# Mutations in a nanobody against UPF0305 protein AW729_06675

The target was UPF0305 protein AW729_06675 from an unclassified Methanosphaera, possibly a single domain of it.

Target: MLTEGNLTYDQLKEILQEKADEIKLDDLYELSYLFNDDVKYLPDKYGEDYRKSIVQLMIKRYNLLKNDKKSYPGLVDKDEIAKINELLNREFEDKILNKFNIIIIYTGYFLKEPIHPSSSVFAGLKSISYDGENYYCPIKKHHVENENAICKYCIAKEV

Starting nanobody: EVQLVESGGGLVQPGGSLRLSCTASGMKYTPLEMGWYRQAPGNQRELAATITIDGDINYADSVKGRFTISRDKNTVYLQMNSLKPEDTAVYYCHLGRLNGYGFLTFYWGQGTQVTVSS

Predicted starting complex, target first:
């Protein structure tokens, strides 16, 4: 639970790095296998792009967080602290994903990237687009009915 | 627990028609995608038709013009016309929804047999 007082981005990064140190090699293996059965019957290109772009990116961002030595000036907005605390307390059906909520926070507040990569292929063969300033996500509008969705923590805009 | 209940398969002569249906239950939110895959003996499971929550439709080339997919909330239908012996397969209902983490999670029915034979 993050304090409701003043919180710097440097302090937030250190908290995320401390939580990342709790992730073990076995957790990374479990994450790598999470979607294996879900995709085995999908068309090869869709299944391959899904696995490569989603799971590999989570592991890459985990490593970026652990090794991030950059300084980040400024204070985290109090409204954003509340959102971060909500996400840190979120429980997913796949409990291994609870350990990787820190990656969502790191992605949005430090990397400034969409949660899913531009190469992600969604239903209808749609992908995230970038116009030089903003990212646009073709499925975010359909998550509004899902109160548990992480899309509200994603910087990508609705299409 | 997500459950898919398929119906409408059976035996039909070449040139005939069948209508498959599949109802999804055990979930709170509308699936992003529903559809049908099929598997003939000795082959890999392959896409037949899908329809998204936005109404985007994708057909396999082998069924275009003969099959029509439609959707009403959590129920998906496949109207199969001008059936050929090559359409003989187990047809699996399929749905995809985003879990709370934003990953597509896929669910499959038990399958319904379609046999096109004289």
């Amino acid at each position: 639970m993050l304090t409701e007082g003043n919180l710097t981005y440097d302090q937030l990064k250190e908290i995320l790095q401390e939580k990342a140190d709790e992730i073990k090699l076995d957790d990374l293996y479990e994450l790598s296998y999470l979607f294996n059965d879900d995709v085995k019957y999908l068309p090869d290109k869709y299944g391959e792009d899904y696995r490569k772009s989603i799971v590999q990116l989570m592991i890459k961002r985990y490593n970026l967080l652990k090794n991030d030595k950059k300084s980040y000036p400024g204070l985290v907005d109090k409204d954003e602290i509340a959102k971060i605390n909500e996400l840190l307390n979120r429980e997913f059906e796949d409990k291994i994903l609870n350990k990787f909520n820190i990656i969502i926070i790191y992605t949005g507040y430090f990397l400034k990237e969409p949660i899913h990569p531009s190469s992600s292929v969604f239903a209808g063969l749609k992908s995230i687009s970038y116009d030089g300033e903003n990212y646009y996500c073709p499925i975010k509008k359909h998550h509004v009915e899902n109160e548990n969705a992480i899309c509200k923590y994603c910087i990508a805009k609705e299409v | 627990e997500v459950q898919l209940v398929e119906s409408g398969g059976g035996l039909v002569q070449p040139g005939g028609s069948l209508r498959l249906s599949c109802t999804a239950s055990g979930m709170k939110y509308t699936p992003l995608e529903m559809g049908w895959y099929r598997q003939a003996p000795g082959n890999q499971r392959e896409l037949a038709a899908t329809i998204t929550i936005d109404g985007d439709i994708n057909y396999a080339d082998s069924v275009k013009g003969r099959f029509t997919i439609s959707r009403d909330k959590n129920t998906v239908y496949l109207q199969m016309n001008s059936l050929k012996p090559e359409d003989t397969a187990v047809y699996y209902c399929h749905l995809g929804r985003l879990n709370g983490y934003g990953f597509l999670t896929f669910y499959w029915g038990q399958g319904t047999q379609v046999t096109v034979s004289s």

All structures and outcomes here were computed rather than measured, and real binding may differ. Numbering is sequential along each chain, not an antibody scheme.

The binder's CDR3 reached into a hydrophobic patch, with Y101 against target M58, F92, L97, I104 and I150, and F103 against target I54 and L97. Binder F106 rested on target V39, L42 and Y46. In CDR2, D54 formed salt bridges with target K126 and K141, and D56 with K126. In CDR1, Y29 lay against target E145 and N146.

Each mutant was compared with its parent, the best design up to that point.

## Y29L, D56L, H94L and F106I

With Y29L, D56L, H94L and F106I, the complex was predicted to be less stable. No reliable pose emerged. D56L removed the charge that paired with target K126, and F106I shrank the side chain covering target V39, L42 and Y46. Either could have mattered, as could the changes at Y29 and at H94, which had only grazed target L42.

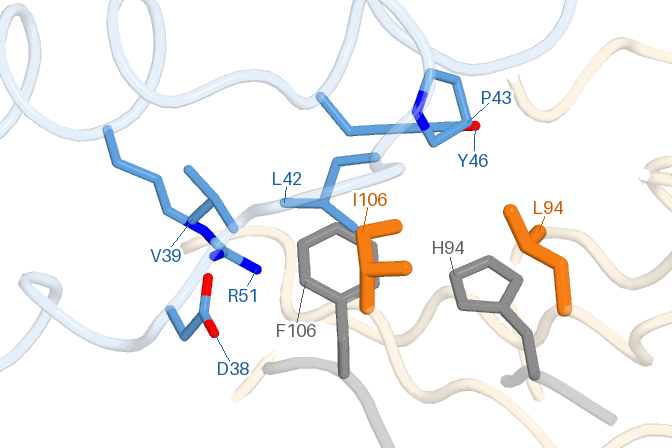
Binder F106I and H94L near target V39, L42 and Y46, with old side chains gray, new ones orange and target residues blue. The close-ups each come from a single predicted structure, whose polar contacts are dashed; only those that persist from model to model count as bonds in the text.

## Y29R, L98K, G100R and F106Y

Following Y29R, L98K, G100R and F106Y, the target was expected to be bound far worse than by the parent. The mutant could not be placed with confidence. Binder L98 had lain against target I139 and H143, and G100 had shared a backbone hydrogen bond with target I150. Long, positively charged side chains may have been hard to accommodate there.

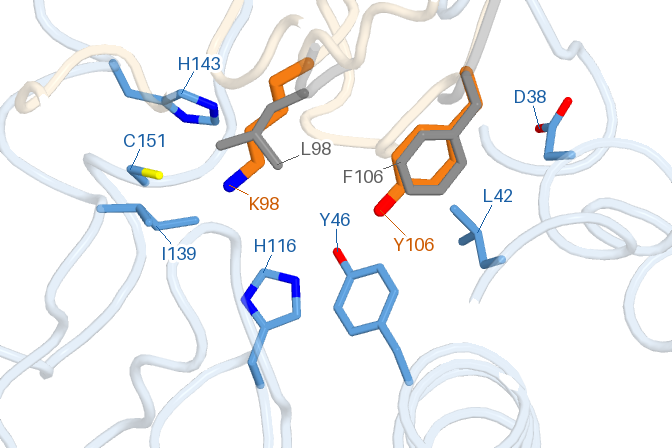
Binder F106Y and L98K, laid onto the parent's pose, near target L42, Y46, I139 and H143.

## N99S and F103G

N99S and F103G rendered the binder less potent in the prediction, with no dependable pose. Binder N99 had made little contact. Glycine at 103 removed the whole side chain that met target I54 and L97 and probably loosened the loop, making it the likelier cause.

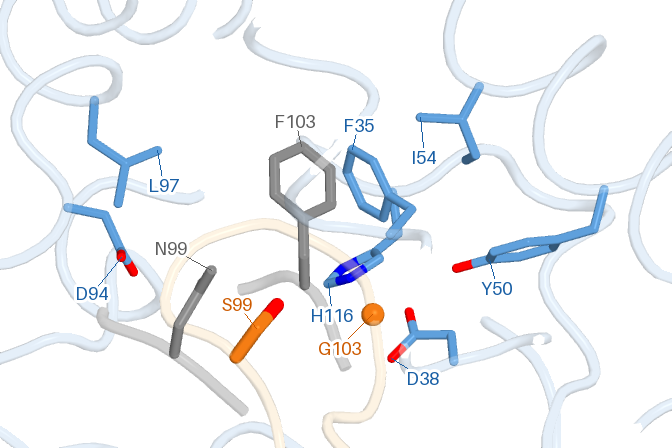
Binder F103G and N99S near target F35, I54, D94 and L97.

## D54E and N99I

For the D54E and N99I mutant, expected binding was weaker than the parent's, and its placement was uncertain. Binder D54 had bridged target K126 and K141 while hydrogen bonding to H142. Glutamate kept the charge but may have been too long for that arrangement. The branched, nonpolar I99 could also have been responsible.

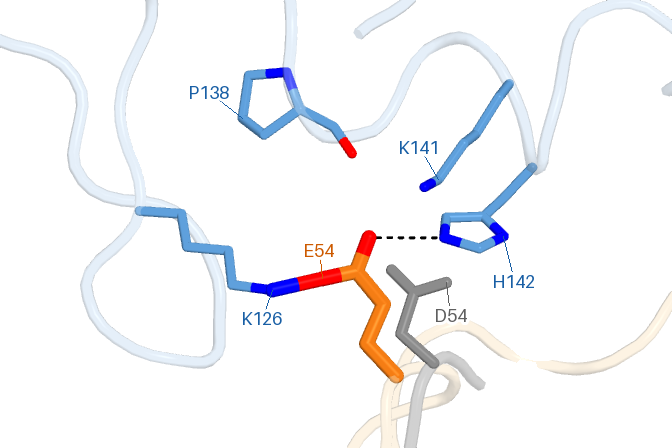
Binder D54E near target K126, K141 and H142.

## Y29L and Y101F

Y29L and Y101F together appeared favorable to predicted binding, and this mutant became the parent. Binder L29 settled against target H143, N146 and A149, while neighboring K28 gained contacts with target N146 and N148.

Binder F101 gave up the tyrosine's hydrogen bond to the backbone of target F100 and packed among target M58, F92, L97, F100, N101 and I104. A ring without a hydroxyl plausibly suited this largely nonpolar pocket, although the mutations were not separated. Binder G100 also lost its backbone bond to target I150.

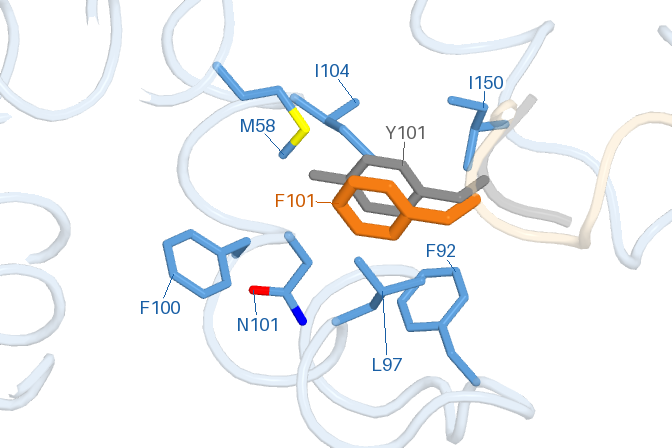
Binder Y101F among target M58, F92, L97, F100 and I104.

## L29Q, I53N, L98D and N99I

Once the binder acquired L29Q, I53N, L98D and N99I, the modelled complex was far less stable and had no trustworthy pose. Polar or charged groups replaced the nonpolar side chains that had met target A149 (binder L29), H142 (binder I53) and I139 (binder L98). Such groups are costly to bury without partners, which may explain the decline.

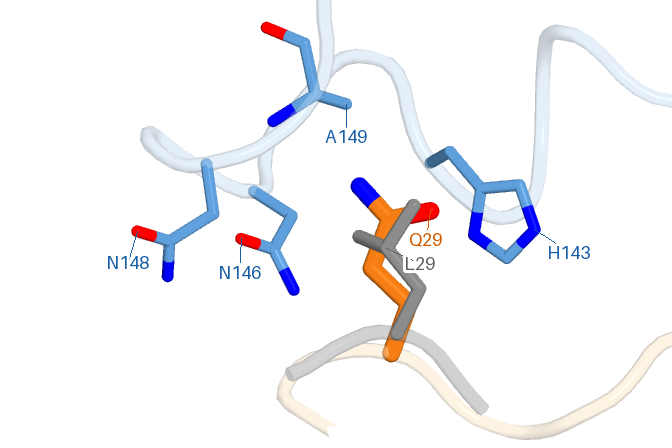
Binder L29Q, laid onto the parent's pose, near target H143, N146 and A149.

## I53K and L98Y

After I53K and L98Y, the target was predicted to be bound far worse. The binder's position was unresolved. Lysine put a positive charge where I53 had touched target H142, close in sequence to target K141, and tyrosine added bulk where L98 had met target I139. Repulsion and crowding were both plausible.

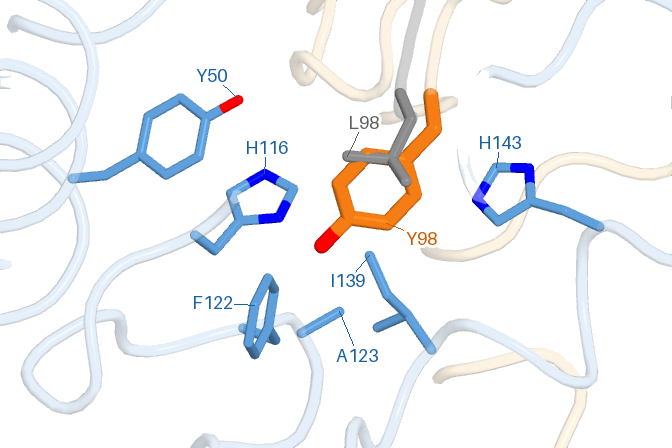
Binder L98Y near target H116, F122, I139 and H143.

## G100D and F103V

G100D and F103V made the binder more potent in the prediction, and both were carried forward. Binder G100 had only brushed the target, whereas D100 packed against target F92 and E93 and hydrogen bonded to the E93 backbone, despite the nearby like charge.

Binder V103 retained contact with target F35 but gave up the phenylalanine's broader packing, including target I54, M58 and L97. The new anchoring at 100 may have outweighed this, but the contacts did not clearly explain the gain.

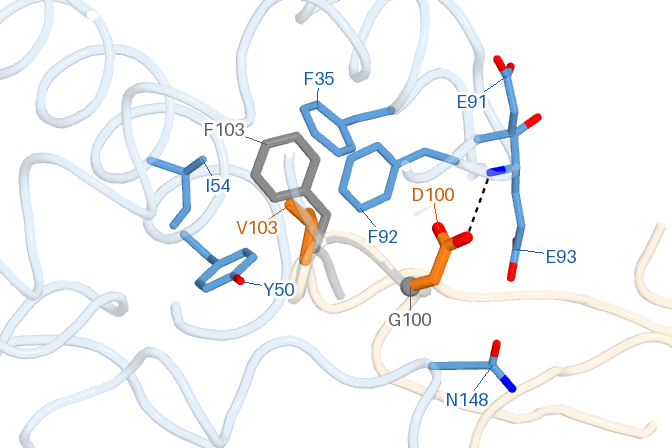
Binder F103V and G100D near target F35, I54, F92 and E93.

## L32Q, D56P, D100V and F101W

For the mutant carrying L32Q, D56P, D100V and F101W, expected binding was far weaker. No convincing pose was found. Tryptophan may have overfilled the pocket around target M58 and L97. The other mutations removed the side chains that bonded to target K126 and E93 and put a polar group where binder L32 had met target I139.

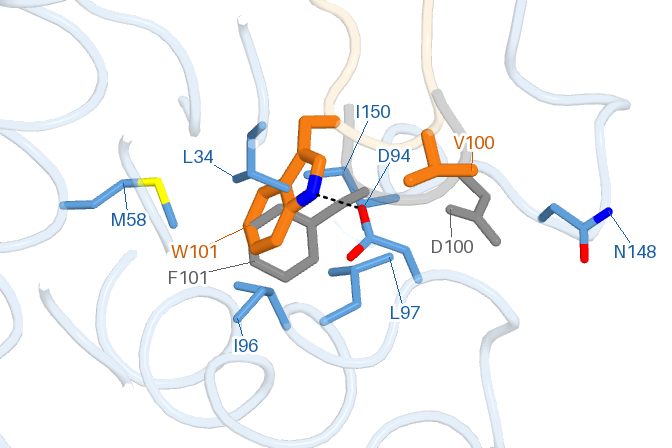
Binder F101W and D100V near target M58, L97 and I150.

## I53P, N99D, V103A and F106Q

I53P, N99D, V103A and F106Q appeared strongly unfavorable to predicted binding, leaving the pose in doubt. Binder Q106 offered an amide where a ring had covered target V39, L42 and Y46, and A103 offered less surface to target F35. Proline may have distorted CDR2, while D99 added negative charge where the parent had approached target E93 and D94.

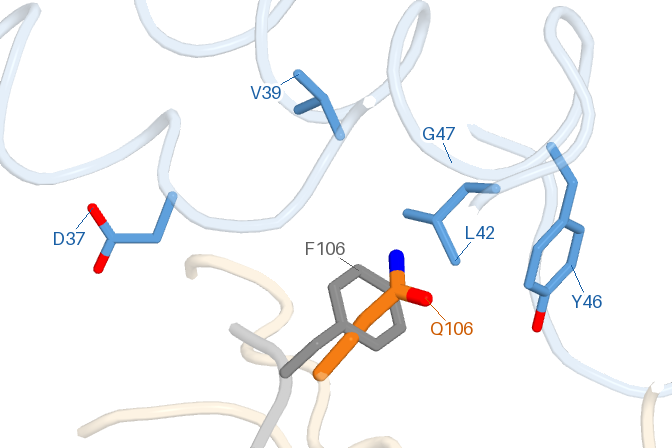
Binder F106Q near target V39, L42 and Y46.

## K28F and D100H

With K28F and D100H, the complex was computed to be far less stable. Binder F28 kept the lysine's contacts, though without a positive charge beside target E93. Binder H100 lost the hydrogen bond to the E93 backbone and instead engaged target L97 and N101. Binder F101 lost contact with target F92, suggesting that the histidine disturbed the pocket, although K28F may have contributed.

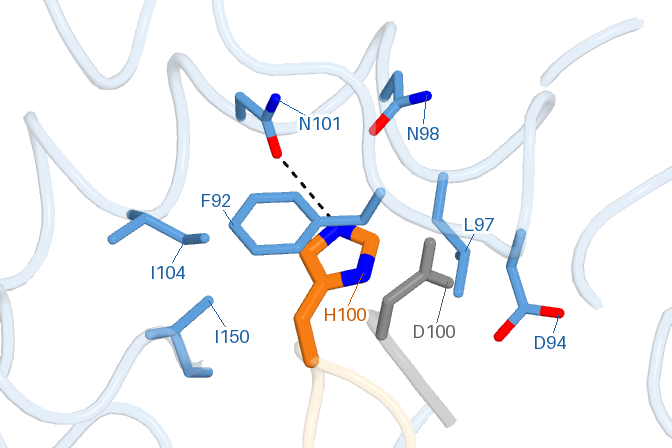
Binder D100H, with the parent laid onto the new pose, near target F92, L97 and N101.

## L32I, G96E, N99S and T105K

Following L32I, G96E, N99S and T105K, the target was predicted to be bound better, and this mutant became the parent. Where glycine had made no lasting contact, binder E96 hydrogen bonded to target Y46 and the backbone of A123. Binder K105, replacing a marginal threonine, formed a salt bridge with target D94 and a hydrogen bond to the backbone of L34.

Binder I32 kept target I139 and traded H143 for F122 and A123, while S99 stayed peripheral. Giving underused positions polar partners probably helped, though no mutation was isolated.

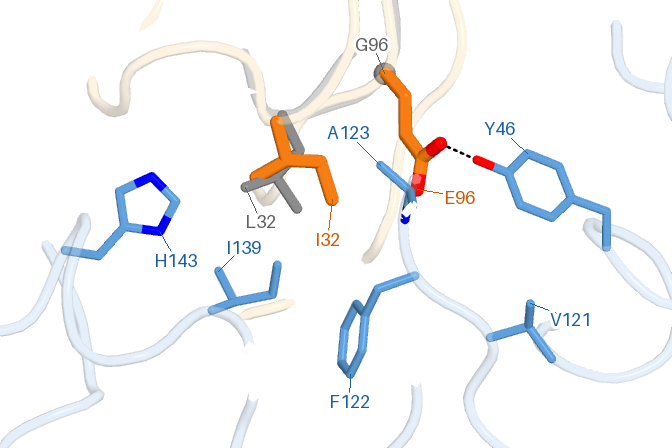
Binder L32I and G96E near target Y46, F122, A123 and I139.

## L29W, I32V, T52F and E96T

L29W, I32V, T52F and E96T left the binder far less potent in the prediction. Binder W29 found no lasting contact, and K28 lost its hold on target E93, N146 and N148. The shorter V32 only grazed target I139, and T96 lost the glutamate's hydrogen bonds. Binder F52 moved from target A123 to K126 and I139, apparently without compensating.

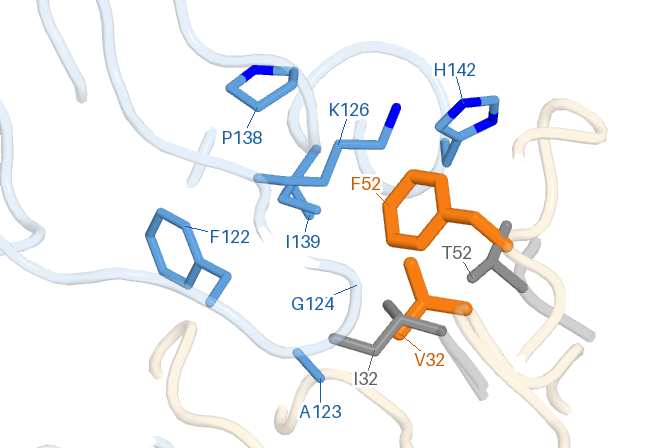
Binder T52F and I32V near target F122, A123, K126 and I139.

## K28T and L104Q

For the K28T and L104Q mutant, expected binding was about on par with the parent's, so the parent was retained. Binder T28 kept contact with target N146 and N148 and hydrogen bonded to E93. Binder Q104 still lay against target Y50, but exchanged a hydrogen bond there for one to the V121 backbone. Elsewhere, binder D100 gained a salt bridge with target R90, and E96 lost its bond to target A123. The gains and losses seemed to cancel.

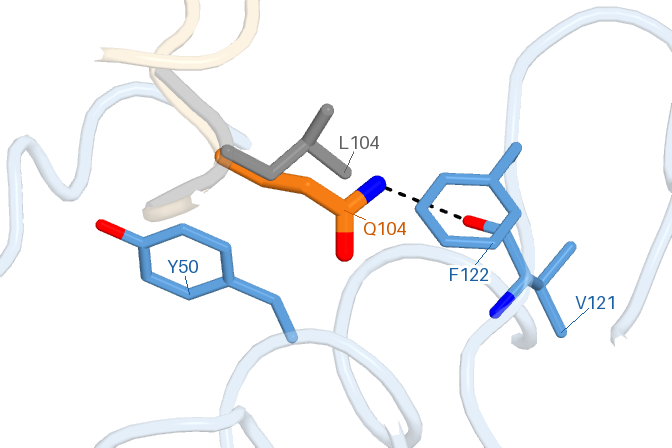
Binder L104Q near target Y50, V121 and F122.

## E96A and L104Q

E96A and L104Q appeared unfavorable to predicted binding. Binder A96 made no lasting contact, and K28 again lost its target partners, although Q104 bonded to the backbone of target V121 and A123. Since L104Q had been tolerated alongside K28T, the likelier cause was the loss of binder E96 and its bonds to target Y46 and A123.

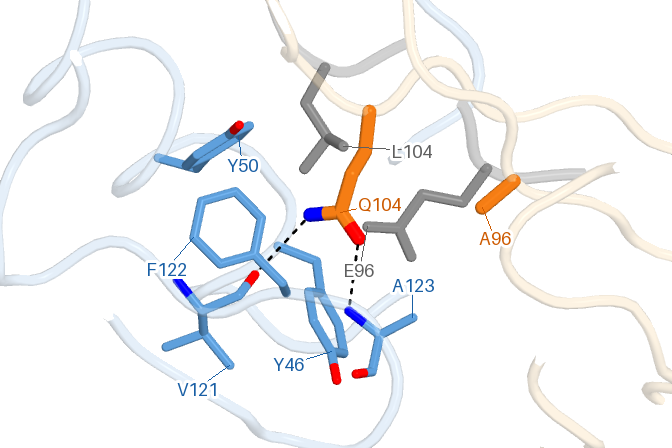
Binder L104Q and E96A near target Y46, Y50, V121 and A123.

## T30H, I53N, D54N and H94M

Given T30H, I53N, D54N and H94M, the complex was predicted to be far less stable. Its pose was unreliable. D54N removed the charge facing target K126 and K141, a plausible cause. The other mutations altered residues that had met target H143 (binder T30), H142 (binder I53) and L42 (binder H94).

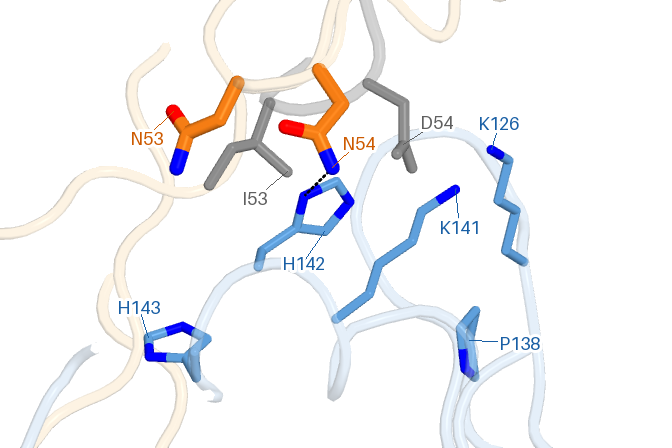
Binder D54N and I53N near target K126, K141 and H142.

## The best design and what the predictions favored

The best design carried Y29L, L32I, G96E, N99S, G100D, Y101F, F103V and T105K. It was predicted to bind far better than the start, with moderate confidence in the interface.

Best design: EVQLVESGGGLVQPGGSLRLSCTASGMKLTPIEMGWYRQAPGNQRELAATITIDGDINYADSVKGRFTISRDKNTVYLQMNSLKPEDTAVYYCHLERLSDFGVLKFYWGQGTQVTVSS

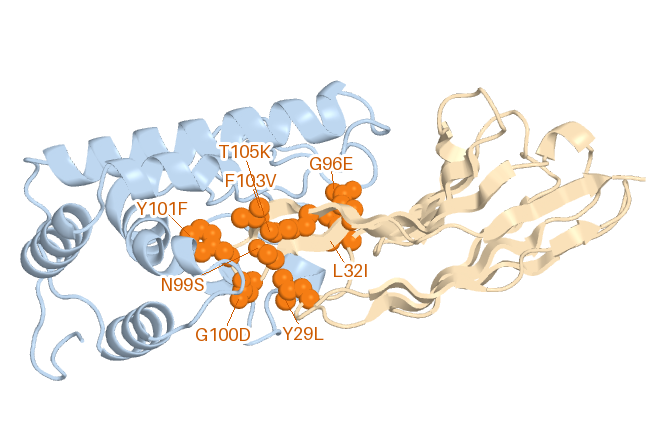
The whole final complex, with the target pale blue, the binder pale orange and side chains that differ from the start as orange spheres.

Because mutations came in groups, these preferences are inferences. The predictions favored a hydrophobic CDR3 core: binder F101 in the pocket of target M58, F92, L97 and I104, V103 against target L34 and F35, and F106 over target V39, L42 and Y46. Medium aliphatic side chains suited binder positions 29, 32, 53 and 98.

Around that core, they favored polar side chains with specific partners. Binder D54 and D56 faced the target's K126 and K141 patch, E96 reached target Y46 and A123, D100 met the target E93 backbone, and K105 paired with target D94. Binder positions 28 and 104 tolerated threonine and glutamine together.

Changes to avoid, judging from the poorer mutants that contained them, were tryptophan at binder 29 or 101, glycine or alanine at 103, charged or bulkier residues at 53 and 98, shorter side chains at 96, and replacement of D54, D56 or F106.